# Mutating a nanobody against a tick transposon protein

The target is a transposon protein from Rhipicephalus ticks, or possibly one domain of it. Its site combines helices and loops, with both hydrophobic and polar side chains.

Target sequence: MYYPPPHKPLNREDAVAWRQLQNNSFSCLYILHLFHPAQYPSYCLYCGANPTVYHCTWECPQPQGYRPIPSPSHSSWETALTSSEPQEQRRLIQRARGVARPNGALN

Starting nanobody: QVKLQESGGGLVQPGGSLRLSCASSVPISSFLLMGWYRQAPGKQRELVAGILFDGETNYADSVKGRFTISRDDAKNTVFLQMNSLTTEDTAVYYCNAYRNEGSRLLEYWGQGTQVTVSS

Backbone model:
């Protein structure tokens, strides 16, 4: 694992969320659809694309309540997850919770 | 490298039971979702049962009450207990799992195990 551990001064809940983003434990609407296809849609509620954690948190061009990330990519998302700065970590955690929850994420 | 291996299939009489196992080469706590699908000859593959990372389960209507999915993290194994089998349950059963790897969600499948319900 190339990610630094979540650490000071993150609180316990934020440290867990940061590790979940880094170690692929953050759920998303796409997983929920695979789990229960009759209950969950297979598409992002805002733009219609595949509603993965990456899409909903980073790539989505129409995130409700957040400005779109300029020029989003898988590499820039993965780079953001290597941050050791607690304020940057908190911003990404808050974004992931805020964007992912409206799309049915469980974290 | 993630590998999933099913076992426990075979021939059984109607009304009988079988227990399928899916062993993982990696900790199953690393998966967001694991499940069982089946495919009968000439039919499309269909979801049978799924289990989320938090233990919540879901079942196809056709198996609800008869099949139970469960997981044992210490054994890195997911199970499908199949009771009250009918000839309609005859199919190849596949284990599958999903996890994020970096920014991408990846899907893994086993090779399948045959279940035949026949007098």
């Amino acid at each position: 694992m190339y990610y630094p551990p979540p650490h000071k001064p993150l609180n316990r809940e934020d440290a867990v969320a940061w590790r979940q983003l880094q170690n692929n434990s953050f759920s998303c609407l796409y997983i929920l659809h695979l789990f229960h296809p009759a209950q969950y849609p297979s598409y992002c509620l805002y733009c219609g694309a595949n509603p993965t954690v990456y899409h909903c948190t980073w790539e989505c061009p129409q995130p409700q309540g957040y400005r779109p990330i300029p020029s989003p990519s898988h590499s820039s998302w993965e780079t953001a997850l290597t941050s050791s700065e607690p304020q940057e970590q908190r911003r990404l955690i808050q974004r992931a919770r805020g964007v992912a929850r409206p799309n049915g994420a469980l974290n | 490298q993630v590998k999933l291996q099913e076992s426990g299939g075979g021939l059984v009489q109607p009304g009988g039971s079988l227990r399928l196992s899916c062993a993982s080469s990696v900790p199953i706590s690393s998966f967001l979702l694991m499940g069982w699908y089946r495919q009968a000859p000439g039919k499309q593959r269909e979801l049978v049962a799924g289990i989320l990372f938090d233990g919540e389960t879901n079942y196809a209507d056709s198996v609800k009450g008869r099949f139970t999915i469960s997981r044992d993290d210490a054994k890195n194994t997911v199970f499908l207990q199949m009771n009250s089998l009918t000839t309609e349950d005859t199919a190849v059963y596949y284990c599958n799992a999903y996890r994020n790897e970096g920014s991408r969600l990846l899907e893994y499948w086993g090779q399948g195990t045959q279940v035949t319900v026949s007098s």

Numbering runs sequentially along each chain, without an antibody scheme. All structures and binding effects here are computational predictions, not measurements.

In the starting nanobody, the first lead, CDR1 and CDR2 gather around target Ile31, Leu34 and Phe35, while CDR3 reaches target Asn24, Tyr30, His74 and Glu78.

## 1. N58R

Does N58R make this nanobody a better predicted binder?

Prediction: No, a worse one. CDR2 Asn58 hydrogen-bonds to the backbone of target Phe35 and rests against Phe35 and His36. The mutant cannot be placed reliably; arginine is probably too long to preserve that bond.

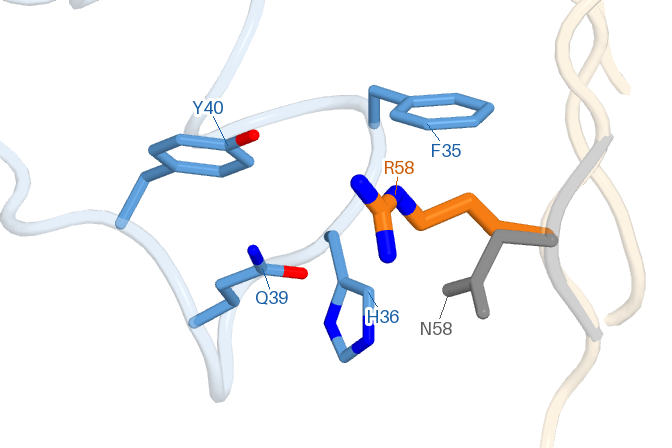
N58R overlaid on the lead's pose, with the old side chain gray, the new one orange, and target residues including Phe35 and His36 blue. Dashes in these pictures mark polar contacts in a single prediction; a bond that most other predictions lack is treated as absent in the text.

## 2. E56K/Y98H

Should E56K/Y98H be considered a predicted gain-of-binding variant?

Prediction: Yes, it gains binding and becomes the current lead. In CDR3, Tyr98 meets target Leu34, whereas the smaller His98 also meets Ile31. In CDR2, Lys56 largely gives up Glu56's contact with target Phe35. Binder Arg104 adds a hydrogen bond to target His74. CDR3 may sit better, but neither mutation can be credited alone.

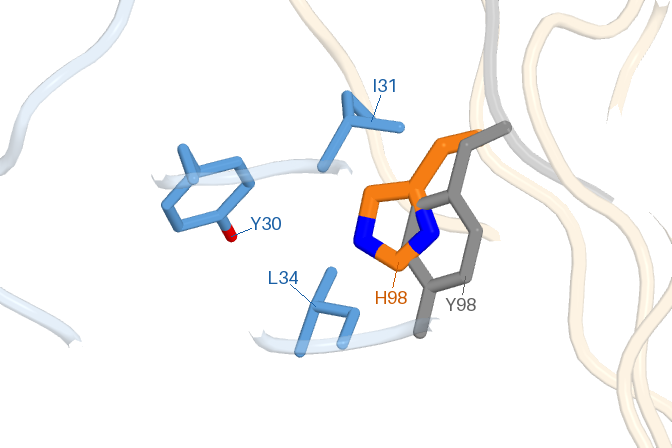
Y98H beside target Tyr30, Ile31 and Leu34.

## 3. G50R/L105P

Which way does the computed affinity move with G50R/L105P?

Prediction: Sharply downward, with no dependable pose. CDR2 Gly50 grazes target Phe35, and CDR3 Leu105 lies against target Tyr30 and Ile31. Arginine may crowd the interface, or proline may distort CDR3.

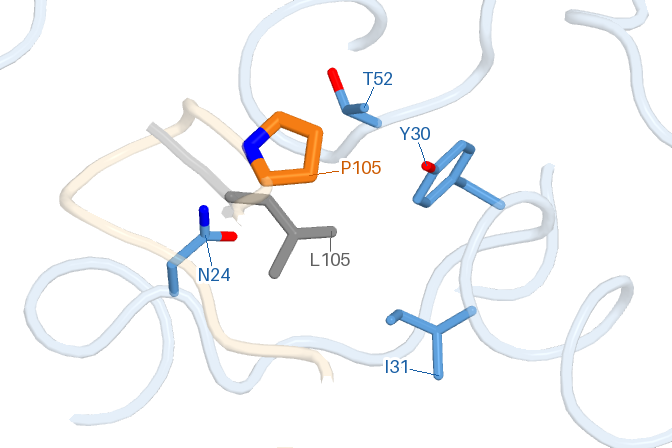
L105P overlaid on the lead's pose, near target Tyr30 and Ile31.

## 4. L32F/L105Q

Is modelled binding lower or higher after L32F/L105Q?

Prediction: Much lower, and the pose is uncertain. CDR1 Leu32 contacts target Ser25 and shares target Ile31 with binder Leu105. Phenylalanine could be too bulky here, or glutamine too polar for the hydrophobic surface.

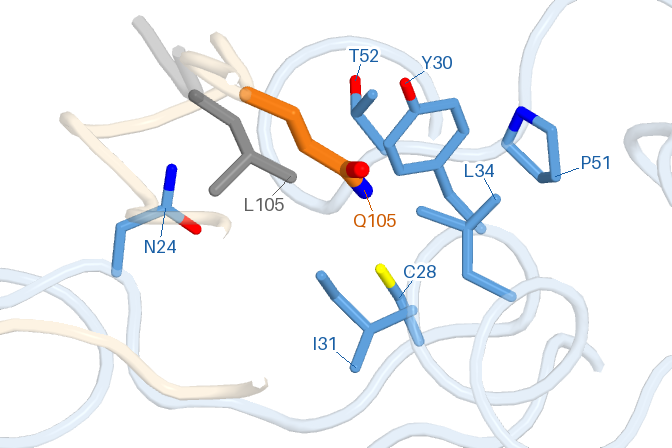
L105Q overlaid on the lead's pose, near target Asn24, Tyr30 and Ile31.

## 5. N100G/G102K

Would N100G/G102K be expected to bind less well than the current lead?

Prediction: No, it would bind better, and both CDR3 mutations are kept. Gly100 loses Asn100's hydrogen bond to the backbone of target Asn24, but the backbones of binder Lys102 and Arg104 now bond to that residue. Lys102 also leans on target Glu78, which Gly102 only skims. Loop flexibility and charge attraction could each contribute.

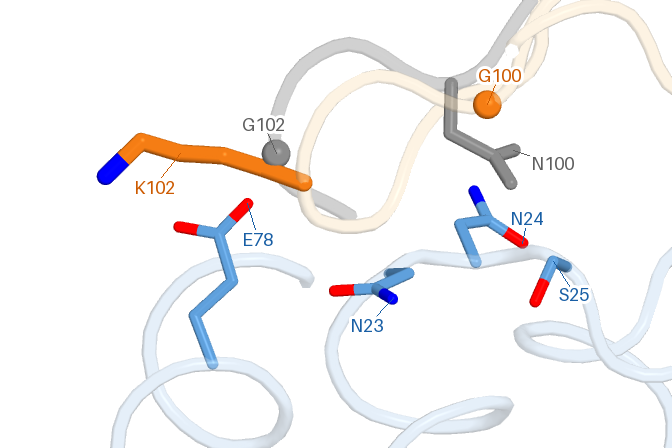
N100G/G102K beside target Asn23, Asn24 and Glu78.

## 6. L33F/L52P

Is L33F/L52P predicted to bind less or more avidly than the current lead?

Prediction: Far less avidly, without a convincing pose. CDR1 Leu33 covers target Ile31, Leu34 and Phe35, and CDR2 Leu52 also meets Phe35. A larger ring or a backbone-restricting proline may spoil this hydrophobic fit.

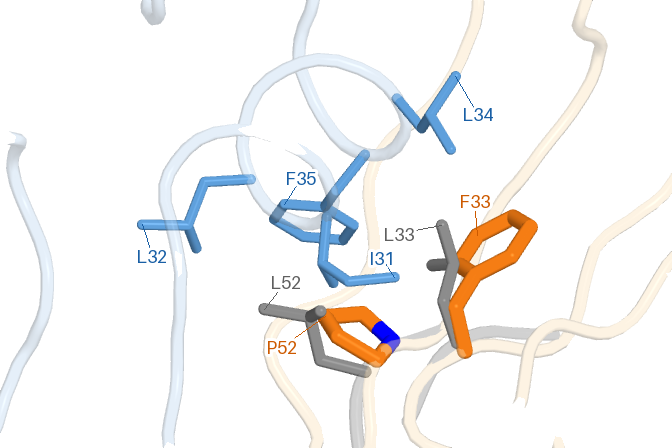
L33F/L52P overlaid on the lead's pose, near target Ile31, Leu34 and Phe35.

## 7. G50N/S103D

Does G50N/S103D make a better predicted binder?

Prediction: No, a far worse one, whose placement is unresolved. CDR3 Ser103 hydrogen-bonds to target His74 and Glu78, and aspartate might repel that glutamate. Asparagine may also lack room where binder Gly50 borders target Phe35.

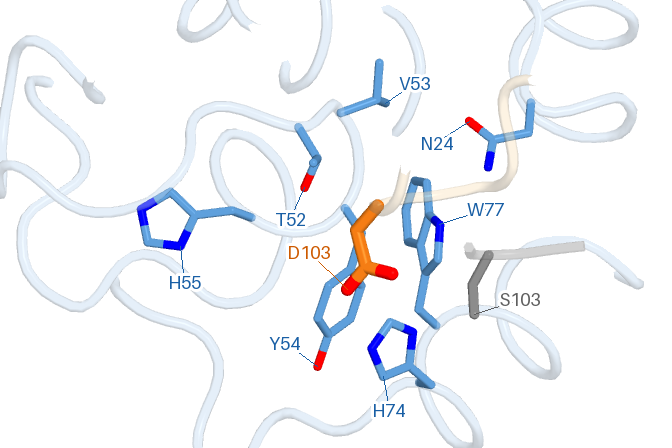
S103D overlaid on the lead's pose, near target Tyr54, His74 and Trp77.

## 8. L32P

Should L32P count as a computed gain-of-binding variant?

Prediction: No, it loses binding heavily and has no trustworthy pose. Proline probably sacrifices binder Leu32's packing against target Ser25 and Ile31, and may reshape CDR1.

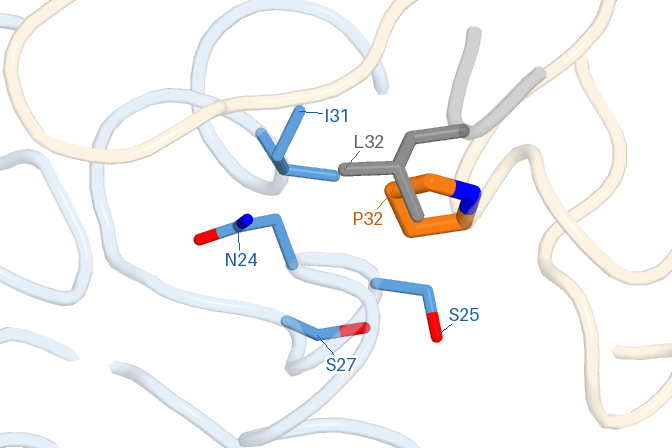
L32P beside target Ser25, Ser27 and Ile31.

## 9. I51R/G100L

In which direction does modelled affinity move with I51R/G100L?

Prediction: Steeply downward, leaving the pose in doubt. CDR2 Ile51 only brushes target Phe35, as binder Gly100 does target Asn23 and Asn24, so lost contacts explain little. Arginine might disturb the nanobody's fold, or leucine the turn of CDR3.

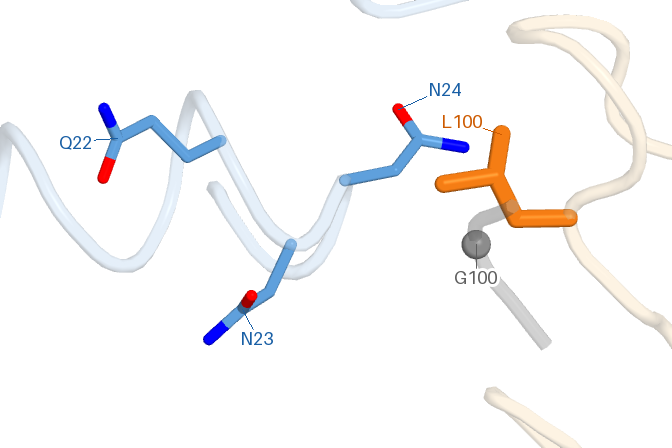
G100L beside target Gln22, Asn23 and Asn24.

## 10. G50F

Is predicted binding lower or higher after G50F?

Prediction: Much lower, and no clear pose emerges. Binder Gly50 hardly contacts target Phe35, but that need not mean there is space to fill. A ring probably overcrowds the spot, consistent with the designs carrying arginine or asparagine here.

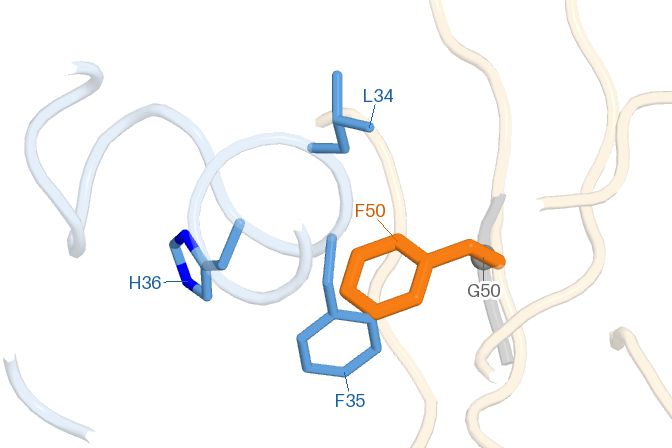
G50F overlaid on the lead's pose, near target Leu34, Phe35 and His36.

## 11. E101S

Would E101S be expected to bind less well than the current lead?

Prediction: Yes, less well. CDR3 Glu101 has only marginal contact with target Asn24, and Ser101 with Asn23 and Asn24. The contacts do not explain the loss.

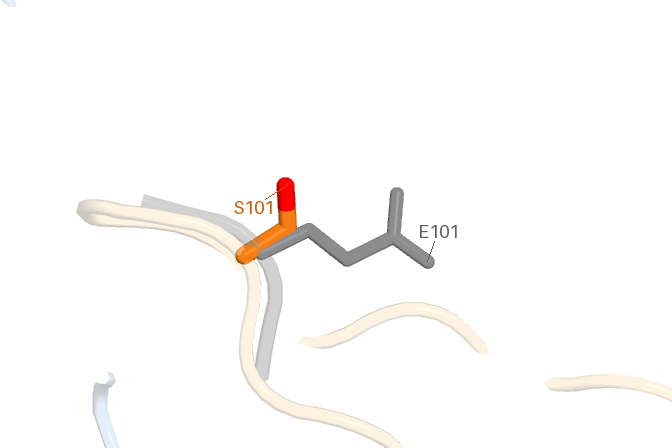
E101S, with no target residue near enough to draw.

## 12. N58L/S103N

Is N58L/S103N predicted to bind less or more avidly than the current lead?

Prediction: Far less avidly, with no reliable placement. Leucine's side chain cannot reproduce binder Asn58's hydrogen bond to the target Phe35 backbone. Asparagine may be too large where binder Ser103 bonds to target His74 and Glu78. Either could be responsible.

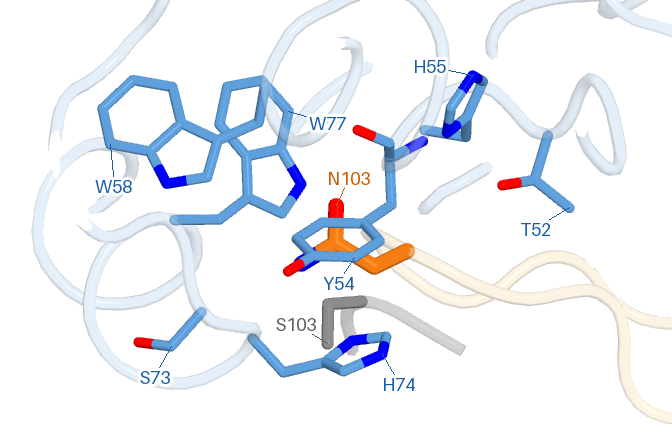
S103N overlaid on the lead's pose, near target Tyr54, His74 and Trp77.

## 13. L105Y

Does L105Y make this nanobody a better predicted binder?

Prediction: Yes, it does, and this design becomes the current lead. Binder Tyr105 retains leucine's contacts with target Tyr30, Ile31 and Thr52, adding packing and a hydrogen bond with Asn24. Binder Lys102 loses its backbone bond to target Asn24, while binder Asn58 gains a hydrogen bond to target His36. A ring with a hydroxyl seems to suit this hydrophobic patch with a polar edge.

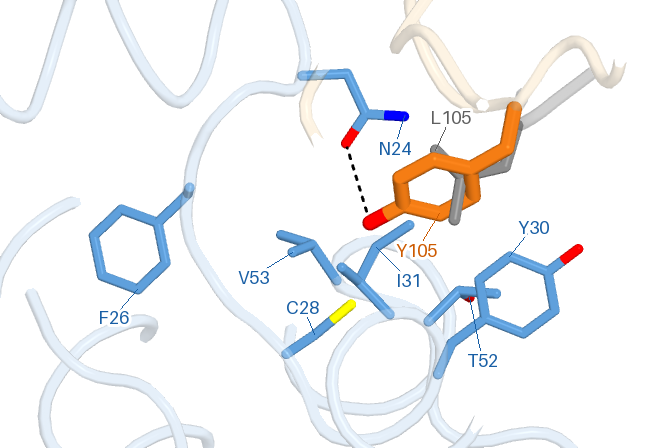
L105Y beside target Asn24, Tyr30, Ile31 and Thr52.

## 14. L52W/K56L

Should L52W/K56L be considered a modelled gain-of-binding variant?

Prediction: No, it loses a great deal of binding, and its pose is unsettled. In CDR2, Leu52 presses against target Phe35, which Lys56 scarcely reaches. Tryptophan may be oversized, or leucine ill suited to position 56.

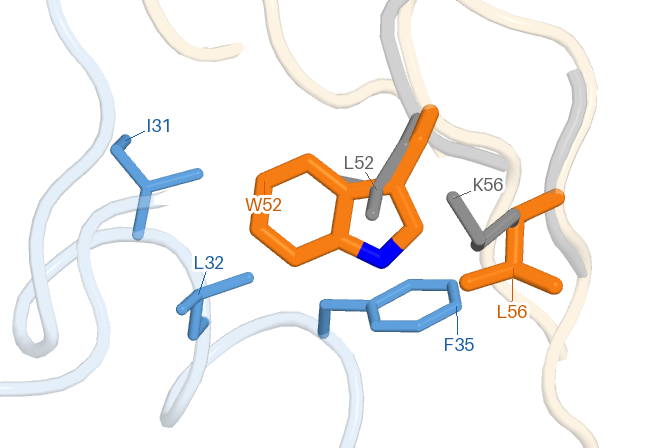
L52W/K56L overlaid on the lead's pose, near target Ile31, Leu32 and Phe35.

## 15. H98R/K102E

Which way does the expected affinity move with H98R/K102E?

Prediction: Far downward, without a credible pose. Arginine brings a charge to where binder His98 meets hydrophobic target Ile31 and Leu34. Replacing binder Lys102 with glutamate puts a like charge beside target Glu78. Either mismatch could explain the drop.

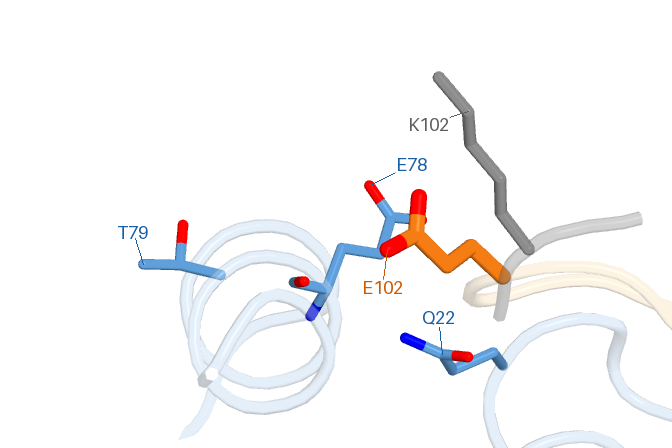
K102E overlaid on the lead's pose, near target Gln22, Glu78 and Thr79.

## 16. H98L

Is computed binding lower or higher after H98L?

Prediction: Neither; it is essentially the same, so the current lead keeps His98. Binder Leu98 retains contact with target Leu34 but not Ile31, suggesting that the Ile31 contact is dispensable at this position.

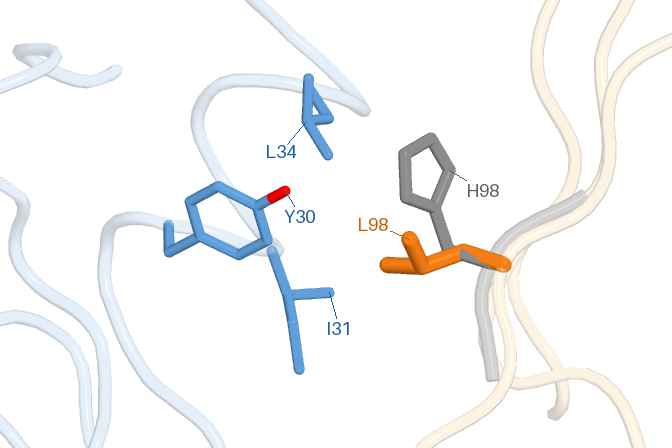
H98L beside target Tyr30, Ile31 and Leu34.

## What the predictions favor

The best design carries E56K/Y98H/N100G/G102K/L105Y. It is predicted to bind far better than the start, with a confidently modelled interface.

Final sequence: QVKLQESGGGLVQPGGSLRLSCASSVPISSFLLMGWYRQAPGKQRELVAGILFDGKTNYADSVKGRFTISRDDAKNTVFLQMNSLTTEDTAVYYCNAHRGEKSRYLEYWGQGTQVTVSS

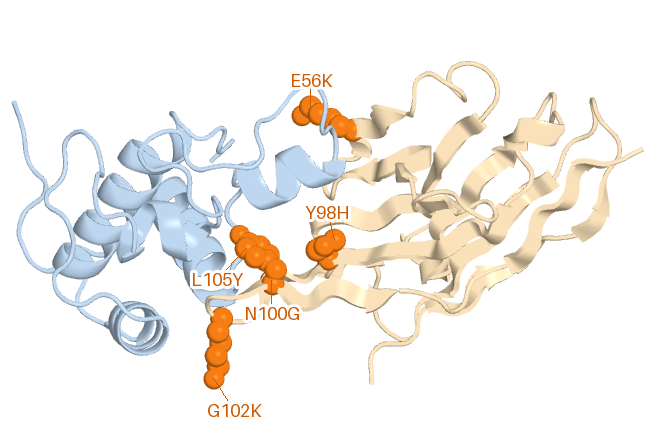
The final complex, with the target pale blue, the binder pale orange and the mutated side chains as orange spheres.

Around target Ile31, Leu34 and Phe35, the predictions favor leucines at binder positions 32, 33 and 52, histidine or leucine at 98, and Asn58 to hydrogen-bond with target Phe35 and His36.

In CDR3, they favor the Gly100 and Lys102 pair, Glu101 over serine, and the small, polar Ser103 facing target His74 and Glu78. Binder Arg104 links target Asn24 and His74, while binder Tyr105, the only gain isolated by a single mutation, combines aromatic packing with a hydrogen bond.

The predictions argue against bulk at binder position 50, proline at 32 and arginine at 58. Less certainly, since these mutations come in pairs, they disfavor aromatic rings at 32, 33 and 52, proline at 52 or 105, and acidic side chains at 102 or 103, near target Glu78.